# A helical minibinder against mycobacterial single-stranded DNA-binding protein

The target was the single-stranded DNA-binding protein of Mycobacteriaceae, which protects exposed DNA during replication and repair. The site was a surface of strands and adjoining loops, with aromatic side chains set among polar and charged ones.

Target sequence: MFETPITVVGNIVTNPFRQRVGDQEVIRFRMASNSRRRTPDGGWEPGNSLFVSVSCWGKLVTGVGASLGKGDAVIVVGQVYTSEYDDREGVRRSSVEVRATAVGPDLNRCVARIETLRQTGAPGAADAPEAAETDADADTDVPSDELGDTADPEALPLSA

The binder had 63 residues and met this surface with its second and third helices.

Starting sequence: GYEIVLEFAKEVVKKYPENLLLRAIYDEALPAAEKGSPEDLSWAEHLAKEFVEEYIEYIRARQ

Co-folded model of the target and the binder:
């Protein structure tokens, strides 16, 4: 596999846009990564900027769609590549694109409340692919909430 | 509709080359429009709306 891994830290700069592609959904957004550089007097000034298109597939669509929006500080992990085409005038154009494998809030720049994808109660949370993989019924995990109570009443402070 | 906005955006990014965000939006919207699939055209229309919003904010901030 010749795809290049990348981590991009920055901000979402266009509203995440959800659309159907074939039988799948994707969320697309632009993000910016703006660097800073230290001045000789110890201050800061703007450095370079990187703008990339980010595409999110699969379970990322649910998480990004529910959690993130324009302006949010994010960390994107994925694979980077150049997308090229010829425009109407025959001029070769290109853009840097990232196919995300993970997207999360940049907690150095915000606070976030975490909700796992397997939580019950939401219609999409019990999505069919998870149910289809568990129709073998072996190793169907019991929700661990009961395990926490039976494991140990020492009630450790979960700063985690 | 979005083609008129893209022609406008082309002139805007020439007039304000210092605004890298406007250019970055335009640079994604144009290829989406040229690729022409229904999915890419929807993406281009979305970006055209985003461009107009960013342009308005930029012009207001300059006043």
């Amino acid at each position: 596999m010749f795809e290049t891994p990348i981590t991009v830290v920055g901000n979402i700069v266009t509203n995440p846009f959800r659309q159907r592609v074939g039988d799948q959904e994707v969320i697309r957004f632009r993000m910016a990564s703006n660097s800073r550089r230290r001045t000789p007097d110890g201050g800061w000034e703007p450095g370079n900027s990187l703008f990339v298109s980010v595409s999110c597939w699969g379970k990322l669509v649910t998480g990004v769609g529910a959690s993130l929006g324009k302006g949010d500080a994010v960390i994107v992990v994925g694979q980077v590549y150049t997308s090229e085409y010829d425009d109407r005038e025959g001029v070769r154009r290109s853009s840097v694109e990232v196919r995300a494998t993970a997207v999360g809030p940049d907690l150095n720049r915000c606070v976030a409340r975490i909700e796992t994808l397997r939580q019950t109660g939401a219609p999409g949370a019990a999505d069919a692919p998870e149910a289809a993989e568990t129709d073998a019924d072996a190793d169907t995990d019991v929700p661990s909430d009961e395990l926490g109570d039976t494991a140990d009443p020492e009630a450790l402070p979960l700063s985690a | 509709g979005y083609e008129i906005v893209l022609e406008f955006a082309k002139e805007v990014v020439k007039k304000y080359p210092e605004n890298l965000l406007l250019r970055a939006i335009y640079d994604e919207a144009l290829p989406a429009a040229e690729k022409g699939s229904p999915e890419d055209l929807s993406w281009a229309e979305h970006l055209a709306k985003e461009f107009v919003e960013e342009y308005i904010e930029y012009i207001r901030a300059r006043q």

The structures and binding effects described here, however plausible, were all computed rather than measured. Each step mutated the best design so far, called the reference.

## Helix 2 and the target's strands

The first step changed binder Ala24 to Ser. The alanine lay against target Phe51, and its backbone hydrogen-bonded to target Arg30. With serine in place, the binder was predicted to outperform the starting design, and it became the reference. Ser24 kept both partners, so its hydroxyl may simply have suited the polar surroundings of the arginine while adding little bulk.

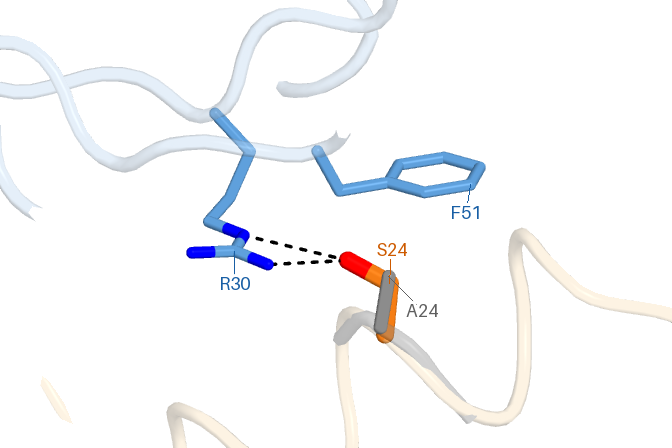
Binder Ala24 to Ser beside target Arg30 and Phe51, with the old side chain gray, the new one orange and target residues blue. In every panel, a dashed line is a polar contact in that particular model; the text counts only contacts that most of the models share.

Next, binder Leu30, which had no lasting target contact, went to Glu. Modelled binding was on par with the reference, so the leucine stayed. Glu30 formed a salt bridge with target Arg93, but an exposed ion pair may barely repay the cost of displacing water.

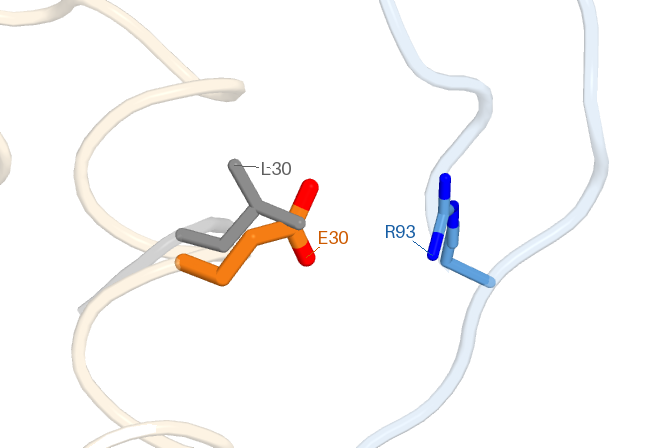
Binder Leu30 to Glu, with target Arg93.

Binder Glu28 to Tyr replaced a residue that lay against target Arg30, salt-bridged to it and hydrogen-bonded to Ser53, though close to the like charge of target Glu97. Once tyrosine was in the sequence, predicted affinity was far lower, and the mutation was dropped. The ring rested on target Arg30, Ser53 and Ser95, and the residue hydrogen-bonded to the Val96 backbone. Apparently this did not make up for the lost polar bonds to Arg30 and Ser53.

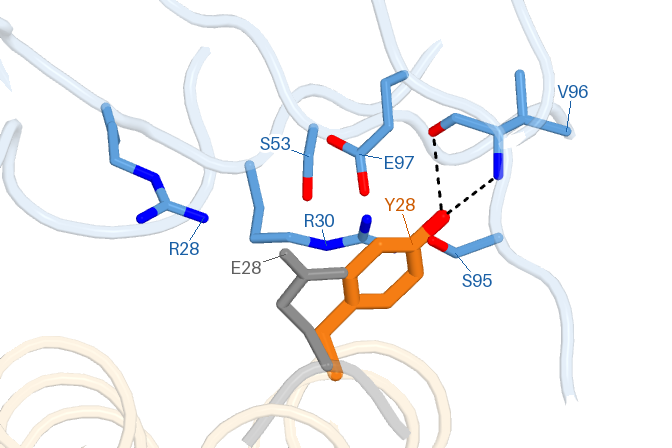
Binder Glu28 to Tyr among target Arg30, Ser53, Ser95, Val96 and Glu97.

The next step combined binder Leu20 to Glu with Pro31 to Gln; the old residues touched target Phe51 and Tyr85, respectively. This variant was expected to bind more avidly and became the reference. Both contacts survived, Glu20 added a hydrogen bond to target Ser49, and binder Lys35 and Asp40 gained salt bridges to target Glu97 and Arg28. The added bonds or a more regular helix without proline could explain the gain, but neither mutation was tested alone.

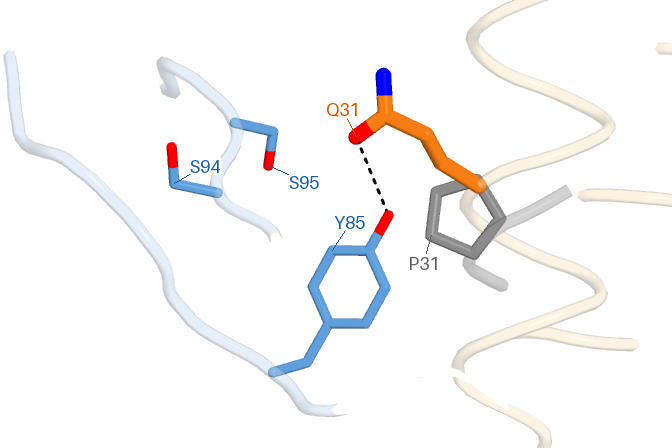
Binder Pro31 to Gln near target Tyr85, Ser94 and Ser95.

## Around target Phe17, Arg30 and Val21

Binder His46, in helix 3, was changed to Asn. The histidine leaned on target Asn15 and Phe17 and hydrogen-bonded to the Asn15 backbone. The calculation placed the variant level with the reference, which was retained. Asn46 held only the Phe17 contact, suggesting that this position's link to Asn15 was dispensable.

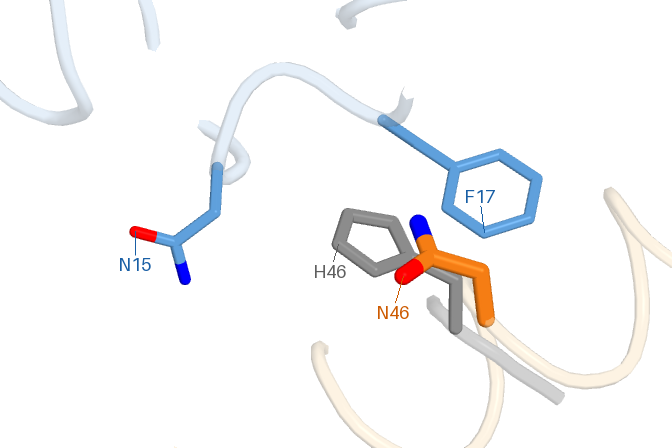
Binder His46 to Asn, with target Asn15 and Phe17.

Binder Glu28 to Tyr was then tried in the updated reference, where the glutamate still bonded to target Arg30 and Ser53. With tyrosine there, the binder was predicted to underperform by a wide margin, and Glu28 stayed. Tyr28 made the same contacts as before; binder Gln31 gained a hydrogen bond to target Ser95, while binder Asp40 lost its salt bridge. The repeated result suggested a problem local to position 28.

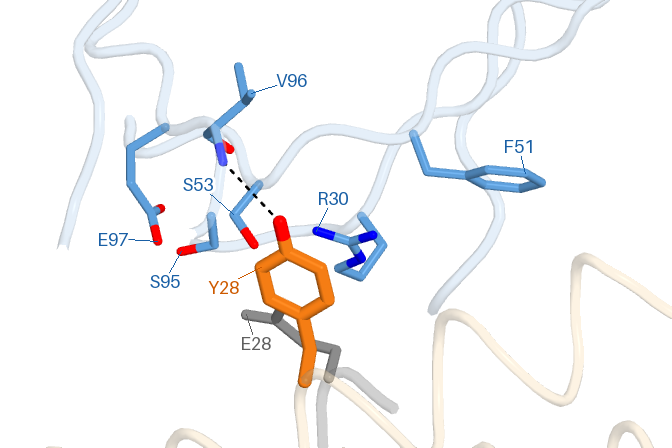
Binder Glu28 to Tyr, with target Arg30, Phe51, Ser53, Ser95 and Val96.

Binder Glu39 to Leu came with Asp40 to Ser. Glu39 touched target Val21 and bonded through its backbone to Gln19, while Asp40 paired with target Arg28. Computed binding was about as tight as before, and neither mutation was kept. Leu39 preserved those contacts and also lay against Gln19, whereas Ser40 only grazed target Ala160. Either the salt bridge mattered little or the extra packing offset its loss.

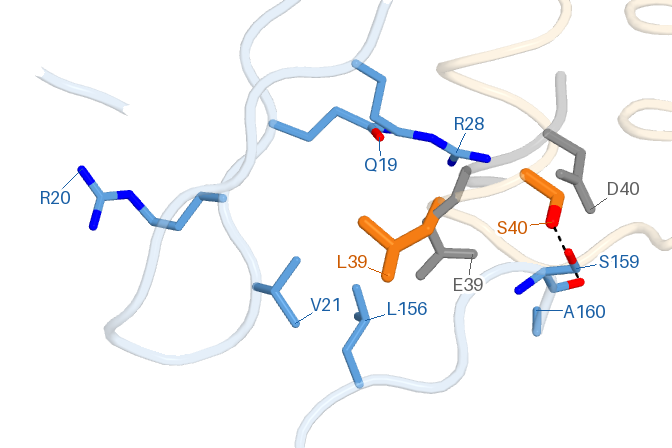
Binder Glu39 to Leu and Asp40 to Ser near target Gln19, Val21, Arg28 and Ala160.

## The target's Arg88 loop and the strand surface

Binder Glu34 to Ile was paired with Tyr58 to Phe. Glu34 had a salt bridge to target Arg88, and Tyr58 had no regular partner. Predicted affinity was essentially unchanged, and the reference stood. Neither new residue held a target contact, and the binder shifted on the site, which complicated the comparison.

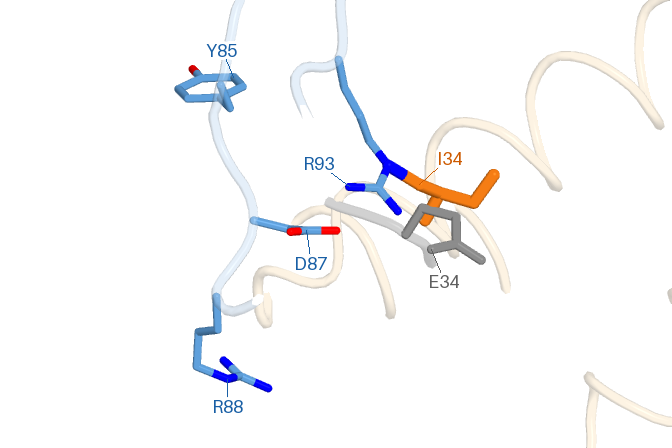
Binder Glu34 to Ile near target Tyr85, Asp87, Arg88 and Arg93.

Binder Glu34 to Gln, made alone, removed the charge facing target Arg88. The variant was expected to bind about as well as the reference and was not adopted. Gln34 merely brushed target Tyr85, Asp87, Arg88 and Arg93, so the salt bridge probably contributed little.

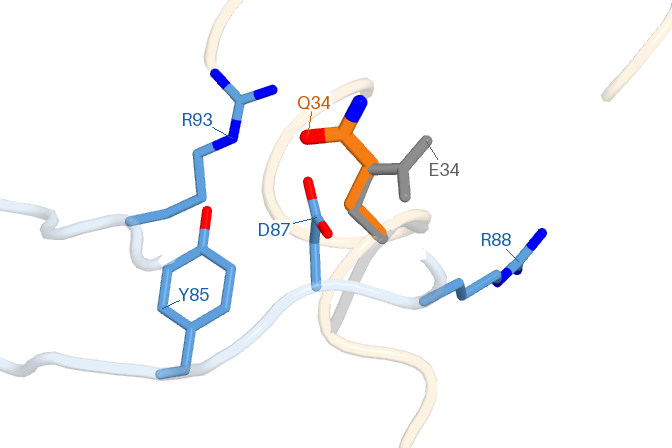
Binder Glu34 to Gln beside target Tyr85, Asp87, Arg88 and Arg93.

Binder Glu28 to Phe and His46 to Thr together altered the partner of target Arg30 and Ser53 and that of Asn15 and Phe17. The prediction put this variant far below the reference, and it was discarded. It could not be placed reliably on the target, so no contacts could be read. An aromatic at 28 recalled the tyrosine results, but Thr46 may also have contributed.

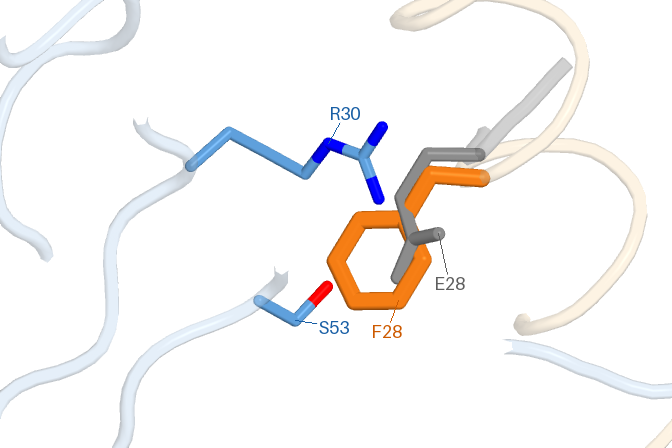
Binder Glu28 to Phe, with target Arg30 and Ser53.

Binder Glu34 to Lys reversed the charge facing target Arg88, while His46 to Val replaced the ring on target Asn15 and Phe17. With both in place, the modelled binder fell far short of the reference and was set aside. Lys34 only skimmed target Tyr85 and Asp86, and Val46 kept just Phe17. Asn46 had lost the same contacts harmlessly, so the cause may have been valine's branched shape, which suits helices poorly, or a positive charge near the target's arginines.

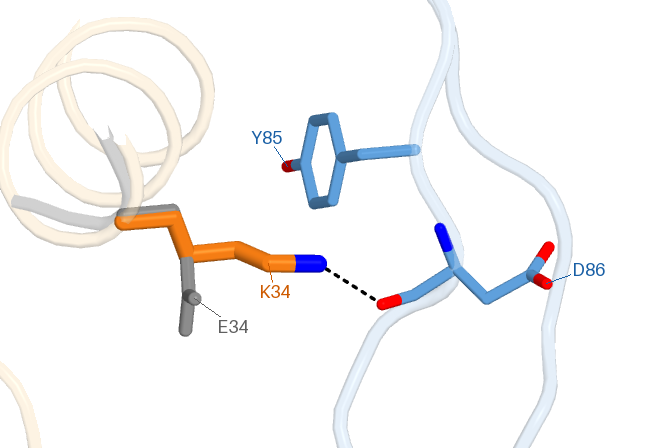
Binder Glu34 to Lys near target Tyr85 and Asp86, with the old binder laid onto the new pose.

Binder Glu28 to Gln and Glu34 to Asp changed the residues bonded to target Arg30 and Ser53, and to Arg88. Predicted binding was comparable to that of the reference, which stayed. Gln28 hydrogen-bonded to both Arg30 and Ser53. Asp34 kept the salt bridge and touched target Tyr85 and the similarly charged Asp87. Shape and hydrogen bonding therefore seemed more important than charge at position 28.

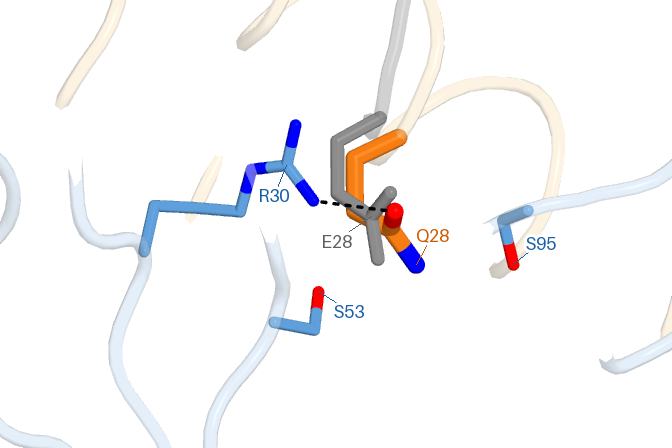
Binder Glu28 to Gln, with target Arg30, Ser53 and Ser95.

## Along helix 3

Binder Trp43, which lay across target Phe17, Arg28, Phe29 and Arg30, went to Phe. Once the smaller ring was in, computed affinity was lower, so tryptophan remained. Phe43 reached only Phe17 and Arg28, and a contact gained between binder Leu47 and target Thr14 apparently did not compensate. The broad indole probably covered this patch better.

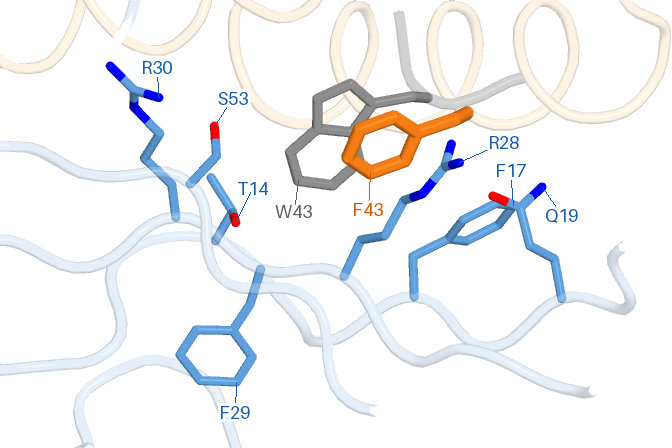
Binder Trp43 to Phe against target Phe17, Arg28, Phe29 and Arg30.

Binder Glu39 to Val, beside target Gln19 and Val21, was combined with Glu50 to Leu. Glu50 touched target Thr14 and Asn15, hydrogen-bonded to the Asn15 backbone and side chain, and salt-bridged to Lys70. The variant was predicted to bind far less avidly and was rejected. No trustworthy bound arrangement emerged. Leucine cannot make Glu50's polar bonds, which made it the likelier cause, although valine's share was unknown.

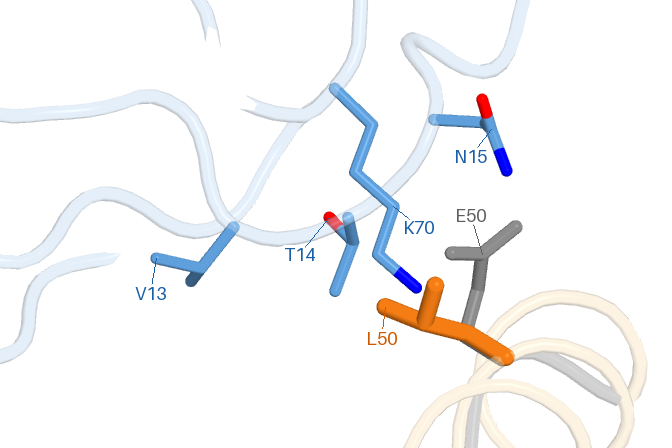
Binder Glu50 to Leu near target Thr14, Asn15 and Lys70, with the variant laid onto the earlier design's pose.

Binder Glu39 to His, again at target Gln19 and Val21, came with Glu57 to Asp, at a position that scarcely reached target Lys70. Modelling placed the pair level with the reference, and neither was carried forward. His39 kept the backbone bond and the Val21 contact, while Asp57 had no stable partner, so little seemed to have been lost.

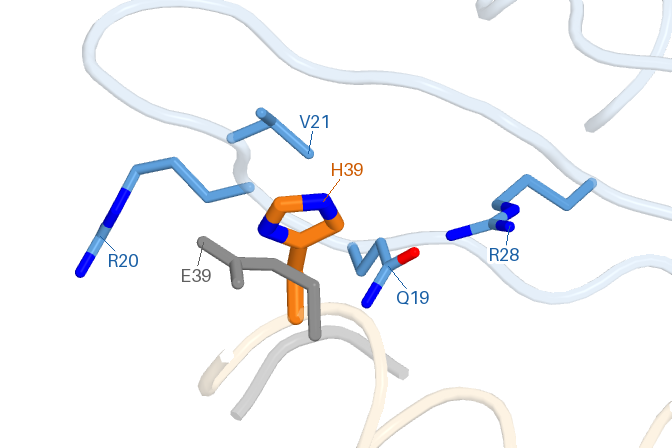
Binder Glu39 to His near target Gln19, Arg20, Val21 and Arg28.

Binder Glu39 to Asp shortened the side chain on target Val21. With aspartate in place, the binder was predicted to match the reference, which was kept. The Gln19 and Val21 contacts persisted, although binder Asp40 lost its bridge to target Arg28. A bond made through the backbone would explain this tolerance of different side chains.

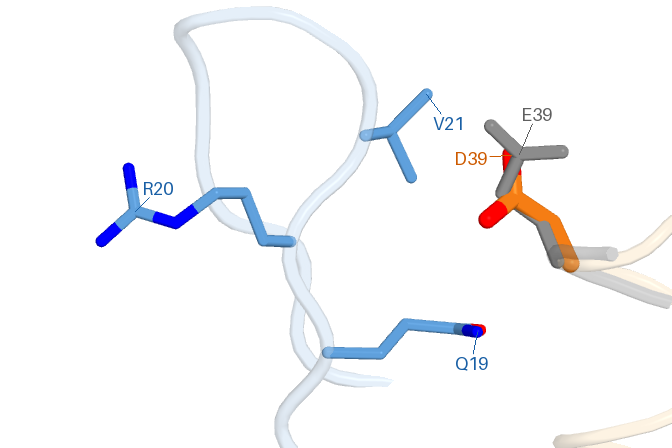
Binder Glu39 to Asp, with target Gln19, Arg20 and Val21.

Binder Glu39 to Leu and His46 to Ser changed the contacts with target Gln19 and Val21, and with Asn15 and Phe17. Predicted binding was far looser, and the variant was dropped. Neither new residue stayed in touch with the target. Leu39 had been tolerated alongside Ser40, so suspicion fell on Ser46, perhaps too short to reach Phe17, or on the combination.

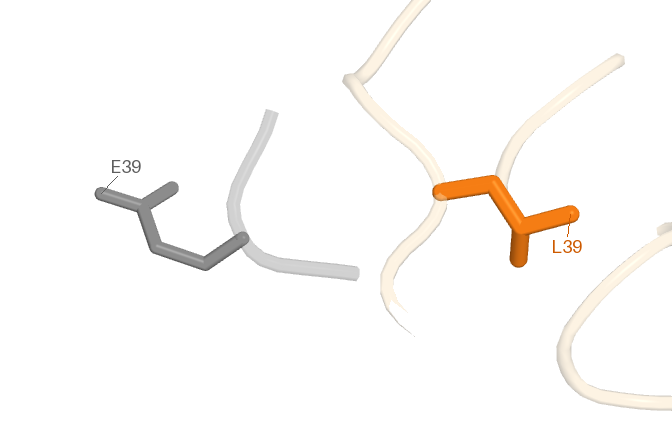
Binder Glu39 to Leu, with the old binder laid onto the new pose and no target residue close enough to draw.

## The whole interface

The best design carried Leu20 to Glu, Ala24 to Ser and Pro31 to Gln. It was predicted to bind far better than the start, with a confidently modelled interface.

Final sequence: GYEIVLEFAKEVVKKYPENELLRSIYDEALQAAEKGSPEDLSWAEHLAKEFVEEYIEYIRARQ

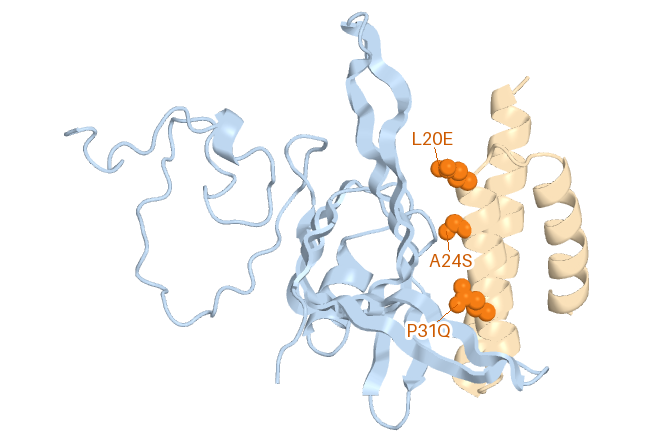
The final complex, with the target pale blue, the binder pale orange and side chains that differ from the start as orange spheres.

On binder helix 2, the predictions favored serine over alanine at 24, beside target Arg30 and Phe51, and Glu or Gln at 28 to bond with Arg30 and Ser53. Binder Glu20 and Gln31 were favored as a pair. On helix 3, they favored tryptophan at 43 and His or Asn at 46, both against target Phe17, and probably Glu50 facing target Asn15 and Lys70.

Binder positions 30, 34, 39 and 40 were more forgiving, and their salt bridges appeared to add little. The clearest things to avoid were an aromatic at 28 and a smaller ring at 43. Leucine at 50, lysine at 34, valine at 39, and Ser, Thr or Val at 46 were also disfavored, though only in paired mutations.